Interviewer: The target is a TPM domain-containing protein from Bacteroidota: MKASTFFTPEQQETIIRAIAEAEHATSGEIRVHIETSCKVNVLDEAAWLFRKVGMHKTADRNGVLIYLALKERNFAIIGDSGINAVVPPGFWDAIRDHMQQKFSEGLYADGLADGVRMAGEKLREHFPRSKDDVNELTDAISFDNNETGS

The starting binder is a nanobody: EVQLVESGGGLVQPGGSLRLSCAASGRTFRIYLMAWYRQAPGKGRELVAGIFSSGSTFYADSVKGRFTISRDNAKNTLYLQMNSLRPEDTAVYYCAALDLAVAAPDWDAERLYDYWGQGTLVTVSS

Predicted starting complex, target first:
């Protein structure tokens, strides 16, 4: 089963809308990456991907990546040092726990959307969008099939 | 880019105390997770203690009650107060740092650390 066909168009729309709503209010970047299978440590891969695609290059170090490996039912949340400096203790763990609960119920799209919204609330609060913000390039969702298909 | 420099190692008698420091430089934000690892001769590297930017800590069972990890976010400095030292605490002690906040259901921290210091030798011998 490929990552790009696991979600219905309606489920993808739910995730895309959550990202758009969050990014509208902030200078921060939120990305959701969905991998069919990750046979190595998902945190290592998510951290590597975060840097490879340049999410660390925001002026305020306020990028957030949510990485999901479908076959392993495993995931990771990466937050850059700028947003991490302003969030309360346990913030990332709360997002993890909420997403894990949704995923255990089979609600992957809702879980991803909720994770995006939770991160977006703090991005909006601490990094509000300004008139002078240059839009940073973002793809709403990325999938492993868009790269090599290997 | 984060650079880590350890100091404070040396020779100490069993039952003695030592305080290790690790200075972090090259950034303006507080580091999410800092930790001490150690490697005894002929052994693999093992966790000693870690501390999140929130102040939450965790310790290896072998050092609980004897070692205290702490950090000064204003100075970007990590500390390890080592009390009641034993010969089996002899090792090179390494400072490690993770600059990205991470959360996952199955968390394994050792391979996540992006930055490592050069190490400082602690010898506990009579």
């Amino acid at each position: 089963m490929k990552a790009s066909t696991f979600f219905t168009p309606e489920q993808q729309e739910t995730i895309i809308r959550a990202i758009a709503e969050a990014e509208h209010a902030t200078s921060g970047e939120i990305r959701v990456h969905i991998e069919t299978s990750c046979k190595v440590n998902v945190l290592d891969e998510a951290a590597w991907l975060f840097r490879k695609v340049g999410m660390h290059k925001t002026a305020d170090r306020n990028g957030v990546l949510i990485y999901l490996a479908l076959k392993e039912r495993n995931f990771a949340i990466i937050g850059d040092s700028g947003i991490n400096a302003v969030v309360p203790p346990g913030f990332w763990d709360a997002i993890r726990d909420h997403m894990q609960q949704k995923f255990s119920e089979g609600l992957y799209a809702d879980g991803l959307a909720d994770g995006v919204r939770m991160a977006g609330e703090k991005l909006r609060e601490h990094f509000p969008r300004s008139k002078d913000d240059v839009n940073e390039l973002t793809d709403a969702i990325s999938f492993d099939n868009n790269e090599t298909g290997s | 880019e984060v650079q880590l420099v350890e100091s404070g190692g040396g020779l100490v008698q069993p039952g003695g105390s030592l305080r290790l420091s690790c200075a972090a430089s090259g950034r303006t934000f507080r580091i999410y997770l800092m930790a001490w690892y150690r490697q005894a001769p002929g052994k693999g590297r093992e966790l000693v203690a870690g501390i999140f930017s929130s102040g939450s800590t965790f310790y290896a069972d072998s050092v609980k009650g004897r070692f205290t990890i702490s950090r000064d976010n204003a100075k970007n400095t990590l500390y390890l107060q080592m009390n009641s030292l034993r010969p089996e605490d002899t090792a090179v002690y390494y400072c490690a740092a993770l600059d990205l906040a991470v959360a996952a259901p199955d968390w394994d921290a050792e391979r996540l650390y992006d930055y490592w210091g050069q190490g400082t030798l602690v010898t506990v011998s009579s």

Where is the site?

Designer: It spans the target's strand from Asn74 to Gly79 and neighbouring helices and loops. Numbering is sequential along each chain, not by an antibody scheme. All structures and outcomes here are computed, not measured.

Interviewer: The first mutant has the binder substitutions p.Val102Tyr and p.Arg111Phe, in the CDR3 loop. Val102 touches target Leu43 and Ile78; Arg111 forms a salt bridge with target Asp44. Should I worry about binding?

Designer: Yes, it is predicted to worsen. No reliable pose emerges, though crowding or the lost charge could be responsible. The start remains the incumbent, the design each mutant builds on and is compared with.

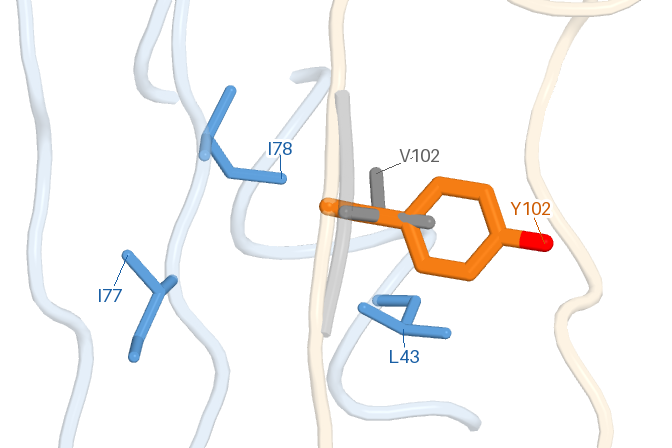
Close-up of p.Val102Tyr, with the old side chain gray, the new one orange, and target Leu43, Ile77 and Ile78 blue. Only one of the repeated predictions is pictured each time, with dashes for its possible hydrogen bonds; the text counts only contacts that most of the models share.

Interviewer: Do p.Asp99Glu and p.Glu110Pro, also in CDR3, cost affinity? Asp99 pairs with target Arg61; Glu110 has no steady partner.

Designer: No, predicted affinity rises, making this the incumbent. Glu99 keeps the salt bridge and Pro110 grazes target Asp44. In CDR1, Phe29 loses contacts while Ile31 gains some. Longer reach at 99, or less negative charge near Asp44, may help.

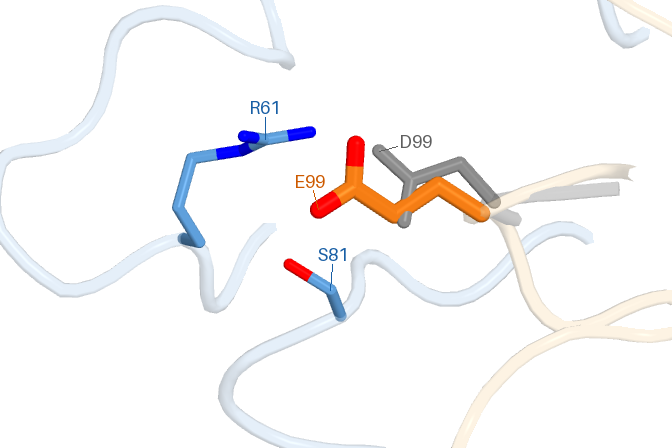
Close-up of p.Asp99Glu with target Arg61 and Ser81.

Interviewer: Do p.Ile31Asn, p.Ala101Tyr and p.Leu112Ile disrupt association? Ile31 contacts target Ser81, Asn84 and Ala85. Ala101 bonds backbone to backbone with target Gly79, beside Asn84 and Trp92. Leu112 meets target Leu43 and Asp44.

Designer: Yes, severely, in the prediction. Placement is uncertain, but tyrosine may be too large for the alanine's space.

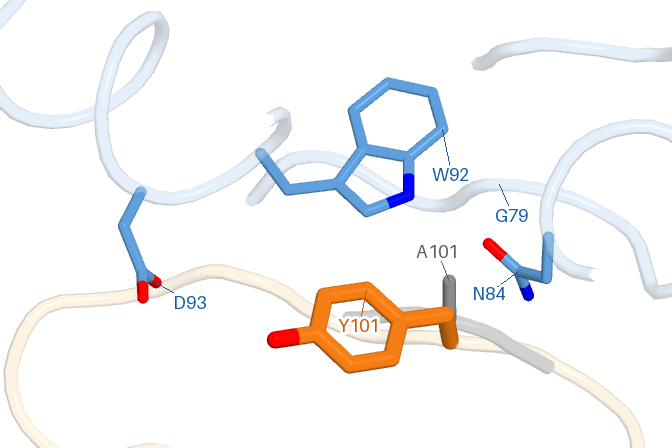
Close-up of p.Ala101Tyr with target Gly79, Asn84 and Trp92.

Interviewer: Leu100 rests against target Phe50, Ile78 and Asp80, and Pro105 against target Phe75 and Gln100. Tag p.Leu100Phe with p.Pro105Phe: better, worse or tie.

Designer: Better, as modelled, and both carry forward. Phe100 additionally reaches target Ala47 and Arg51, and Phe105 adds target Arg96. The rings probably cover more surface, though neither can be credited alone.

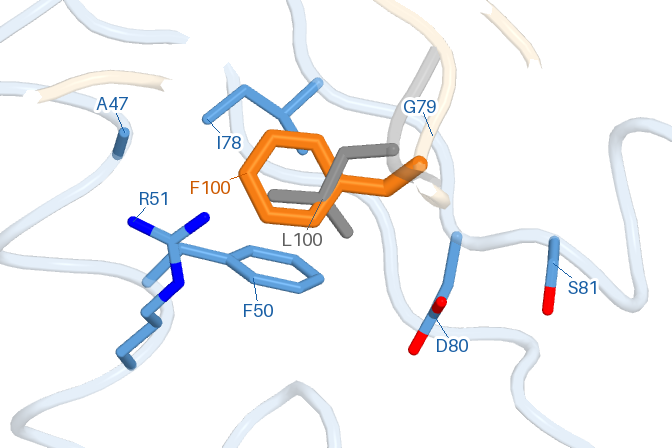
Close-up of p.Leu100Phe with target Ala47, Phe50, Arg51 and Ile78.

Interviewer: Is binding worse or better with p.Ala103Phe and p.Pro110Tyr? Ala103 bonds to the backbone of target Ile77, against Trp92 and Arg96; Pro110 skims target Asp44.

Designer: Predicted binding is far worse, with no dependable pose. A ring at 103 could push the paired backbones apart.

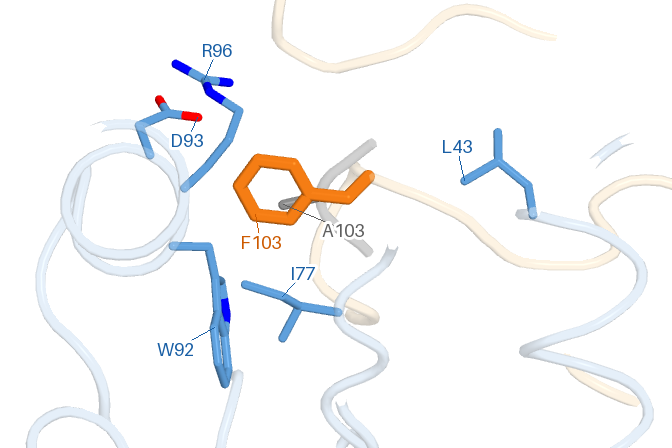
Close-up of p.Ala103Phe with target Ile77, Trp92 and Arg96.

Interviewer: Should p.Ala101Pro with p.Trp107Tyr worry me? Ala101 still bonds to target Gly79, and Trp107 covers target Leu43.

Designer: Yes, binding is expected to fall sharply. The geometry is unresolved, but proline lacks an amide hydrogen and restricts the backbone, which may spoil strand pairing.

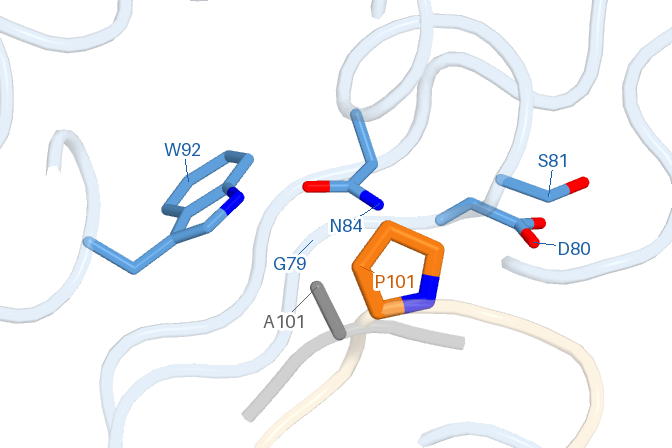
Overlay of p.Ala101Pro on the incumbent's pose, with target Gly79, Asn84 and Trp92.

Interviewer: Asp106 hydrogen-bonds to target Asn41, and Arg111 contacts target Asp44. Does a mutant with p.Asp106Thr and p.Arg111His lose affinity?

Designer: Yes, the predicted loss is large. His111 keeps the Asp44 contacts, but Thr106 only brushes target Asn41 and Leu43. Losing the aspartate's hydrogen bonds is a plausible cause.

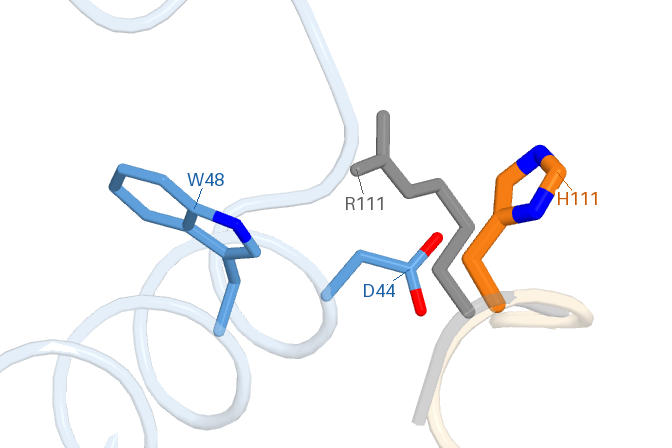
Close-up of p.Arg111His with target Asp44 and Trp48.

Interviewer: Do p.Trp107Gln and p.Tyr113Gln disrupt association? Trp107 lies on target Leu43, while Tyr113 hardly reaches target Arg51.

Designer: Yes, modelled association suffers badly, and the binder finds no clear position. Polar glutamine is probably a poor cover for leucine.

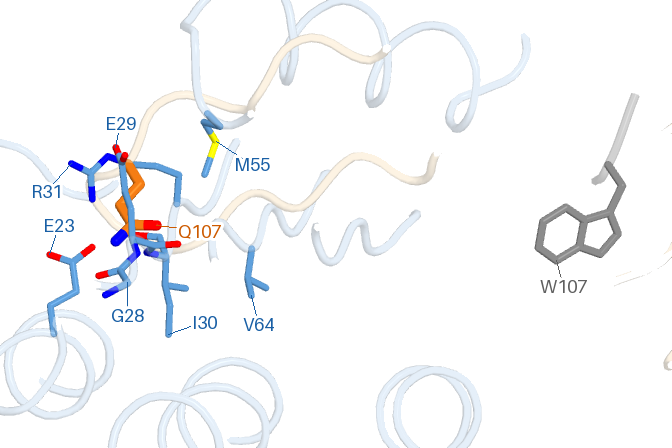
Overlay of p.Trp107Gln on the incumbent's pose, with target Glu29, Ile30 and Arg31.

Interviewer: Glu99 pairs with target Arg61, and Ala103 with the backbone of target Ile77. Better, worse or tie for p.Glu99Tyr plus p.Ala103Asn?

Designer: Far worse, by prediction, without trustworthy contacts. Tyrosine cannot supply the salt bridge, and asparagine may crowd the strand.

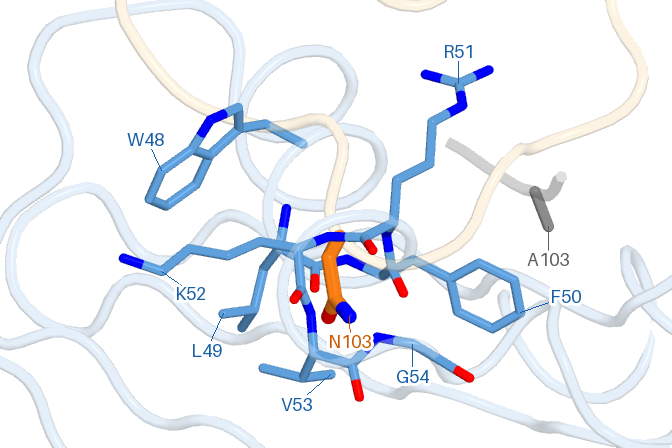
Overlay of p.Ala103Asn on the incumbent's pose, with target Trp48, Phe50 and Arg51.

Interviewer: Leu98 grazes target Arg51, and Asp108 has a backbone hydrogen bond with target Asn41. Is binding worse or better with p.Leu98Thr and p.Asp108Asn?

Designer: Predicted binding is better, so this becomes the incumbent. Thr98 has no steady contact, and Asn108 keeps the bond. Binder Arg111 gains a salt bridge to target Asp44 and contacts with Trp48 and Arg51. The benefit may be indirect, perhaps from removing a negative charge near an acidic helix.

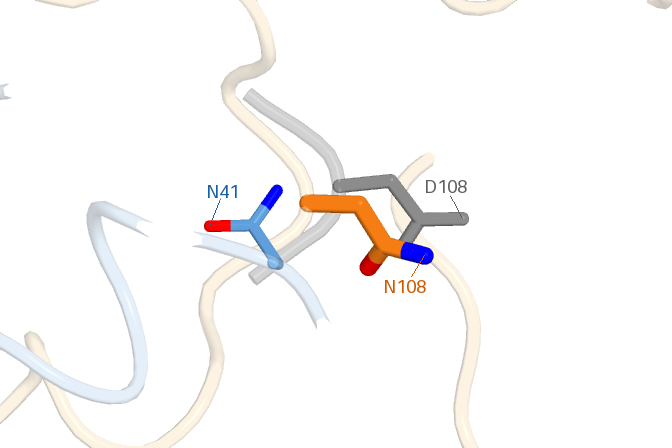
Close-up of p.Asp108Asn with target Asn41.

Interviewer: Might p.Phe100Arg, p.Ala109Phe and p.Arg111Lys wreck binding? Phe100 occupies the patch around target Phe50 and Ile78, Ala109 touches target Leu43 and Asp44, and Arg111 bridges target Asp44 and Glu45.

Designer: Yes, a steep decline is predicted, with no settled pose. A charge on that largely hydrophobic patch could hurt, as could either accompanying substitution.

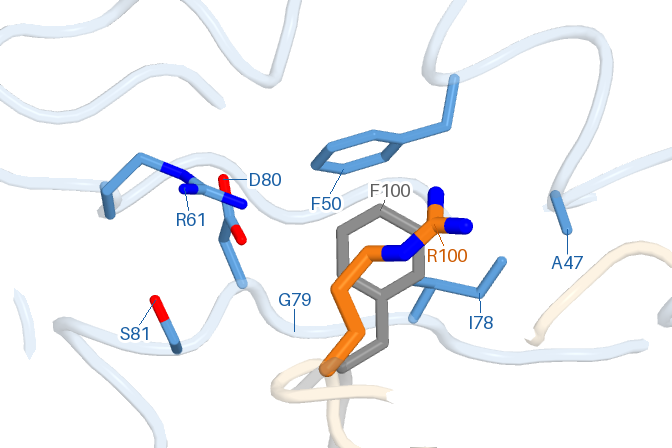
Close-up of p.Phe100Arg with target Phe50, Ile78 and Asp80.

Interviewer: Ala104 touches target Leu43 and has a backbone bond with Arg96; Arg111 holds those salt bridges. Do p.Ala104Met and p.Arg111Asn cost affinity?

Designer: Yes, computed affinity drops greatly. Met104 touches target Leu43 and Ala76 but loses the Arg96 bond. Asn111 hydrogen-bonds to target Asp44 without the salt bridges or Trp48 contact, suggesting that neutral bonds are a poor replacement.

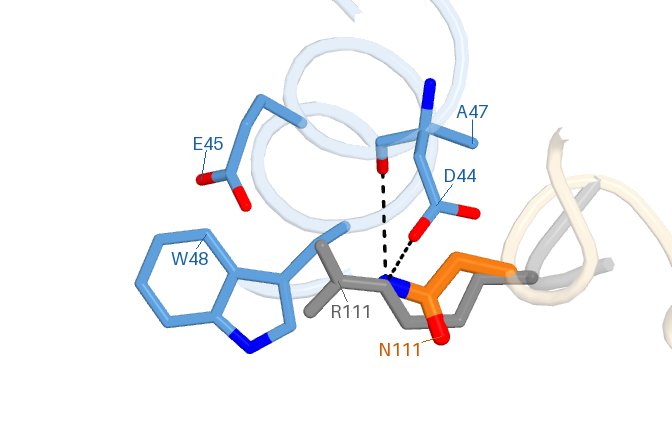
Close-up of p.Arg111Asn with target Asp44, Glu45 and Trp48.

Interviewer: Do p.Phe100Leu, p.Trp107Phe and p.Pro110Leu disrupt association? Phe100 contacts target Phe50, Arg51, Ile78 and Asp80; Trp107 meets target Leu43, and Pro110 target Asp44.

Designer: No, predicted association improves, and all three carry forward. Leu100 keeps those partners except Arg51, Phe107 still covers Leu43, and Leu110 makes a backbone hydrogen bond with Asp44. Replacing proline may free the backbone for that bond. This does not show that leucine itself beats phenylalanine at 100.

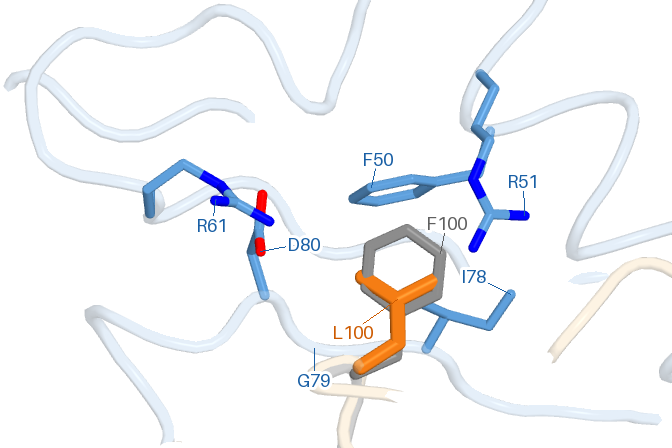
Close-up of p.Phe100Leu with target Phe50, Ile78 and Asp80.

Interviewer: Glu99 bridges to target Arg61, and Leu100 sits against target Phe50, Ile78 and Asp80. Tag p.Glu99Thr with p.Leu100Pro: better, worse or tie.

Designer: Much worse, as computed, and the arrangement is uncertain. Threonine removes the charge, while proline may distort the approach to the target's strand.

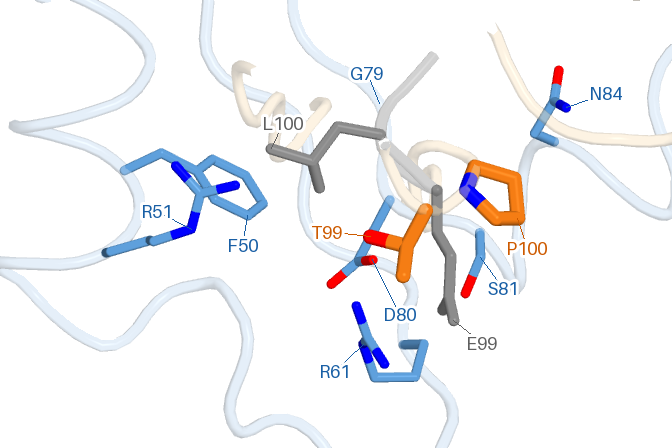
Overlay of p.Leu100Pro and p.Glu99Thr on the incumbent's pose, with target Phe50, Arg61 and Asp80.

Interviewer: Worse or better with p.Leu100Val, p.Ala103Tyr and p.Phe105Tyr? Leu100 fills that same patch, Ala103 meets target Ile77, Trp92 and Arg96, and Phe105 meets target Phe75, Arg96 and Gln100.

Designer: Far worse, in the prediction. Val100 touches only target Arg51. Tyr103 keeps its backbone bond but trades target Arg96 for Asn84, and Tyr105 merely skims target Asn74 and Phe75. Packing seems to loosen along the loop.

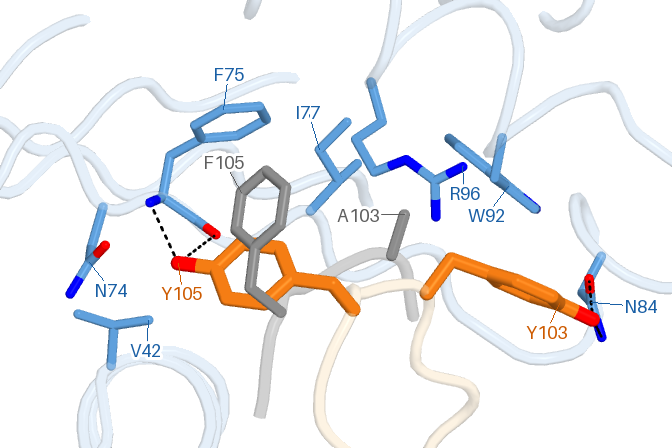
Close-up of p.Ala103Tyr and p.Phe105Tyr with target Phe75, Ile77, Trp92 and Arg96.

Interviewer: Asp106 bonds to target Asn41, and Leu112 contacts target Leu43, Ala47 and Arg51. Should I worry about p.Asp106Tyr with p.Leu112Asn?

Designer: Yes, much weaker binding is expected. No convincing pose appears, but the pair plausibly sacrifices both a polar anchor and hydrophobic packing.

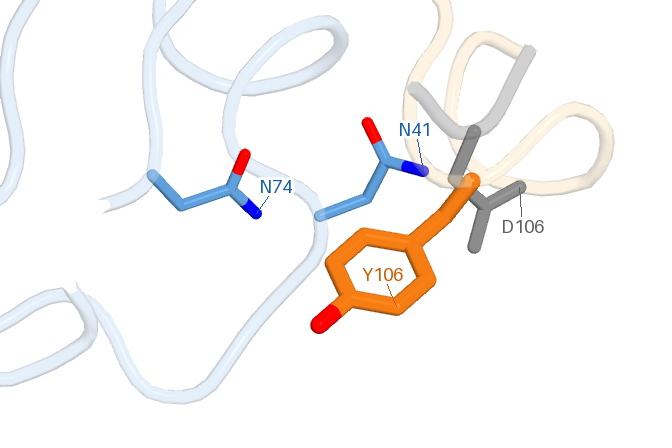
Overlay of p.Asp106Tyr on the incumbent's pose, with target Asn41 and Asn74.

Interviewer: Is affinity lost with p.Thr98Tyr, p.Ala104Met and p.Leu112Glu? Thr98 brushes target Arg51, Ala104 contacts target Leu43, Ala76 and Arg96, and Leu112 lies against target Leu43 and Ala47.

Designer: Yes, predicted affinity falls steeply, and contacts cannot be assigned. Glutamate may be repelled by the acidic helix, and methionine may fit poorly.

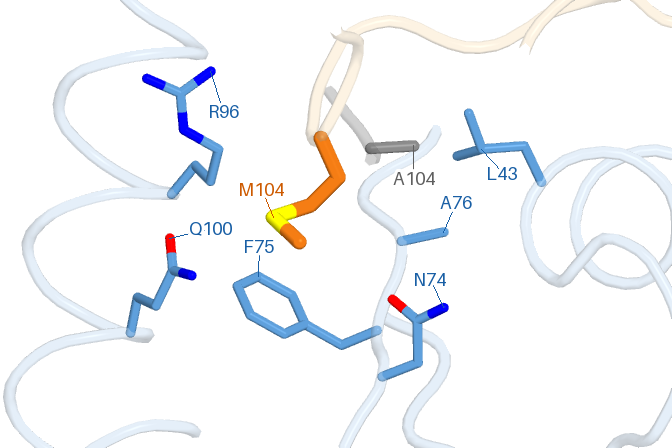
Close-up of p.Ala104Met with target Leu43, Ala76 and Arg96.

Interviewer: Do p.Ala103Leu and p.Asn108Gln disrupt association? Ala103 nestles against target Ile77, Trp92 and Arg96; Asn108 has its backbone bond with target Asn41.

Designer: Yes, strongly, as modelled. Yet both new residues keep those partners, so the contacts do not explain the drop.

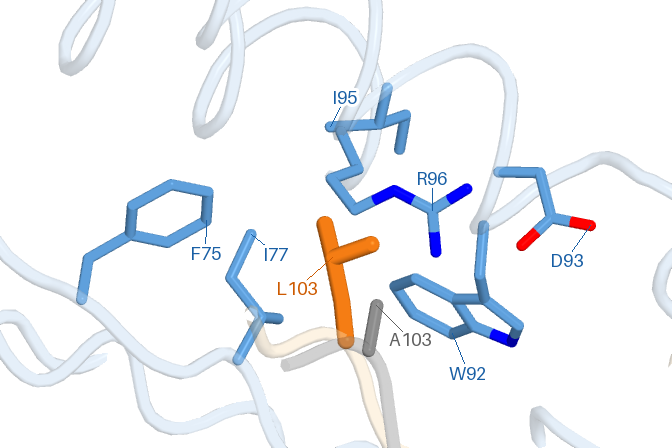
Close-up of p.Ala103Leu with target Ile77, Trp92 and Arg96.

Interviewer: Which design ranks highest overall?

Designer: The incumbent, predicted to bind far better than the start, with a confidently modelled interface. It differs by p.Leu98Thr, p.Asp99Glu, p.Pro105Phe, p.Trp107Phe, p.Asp108Asn and p.Glu110Leu: EVQLVESGGGLVQPGGSLRLSCAASGRTFRIYLMAWYRQAPGKGRELVAGIFSSGSTFYADSVKGRFTISRDNAKNTLYLQMNSLRPEDTAVYYCAATELAVAAFDFNALRLYDYWGQGTLVTVSS

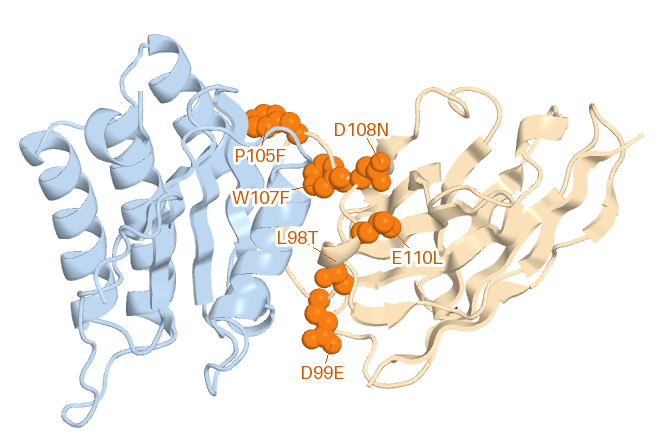
The whole final complex, with the target pale blue, the binder pale orange, and side chains that differ from the start as orange spheres.

Interviewer: What does this target want from a binder?

Designer: The predictions favor a CDR3 whose backbone pairs with target Gly79 and Ile77 through small residues, Ala101 and Ala103. Hydrophobic side chains surround that pairing: leucine or phenylalanine at 100 against target Phe50 and Ile78, Phe105 against target Phe75, and Val102, Ala104, Phe107 and Leu112 around target Leu43. Polar partners complete it: an acid at 99 for target Arg61, Asp106 for target Asn41, Arg111 for target Asp44 and Glu45, and the unvaried Asp114 for target Arg51.

Because the substitutions come in groups, each preference is an inference. The predictions argue against bulk at binder positions 101 to 104, proline at 100 or 101, polar replacements at 107 or 112, and removing the charge at 99, 106 or 111.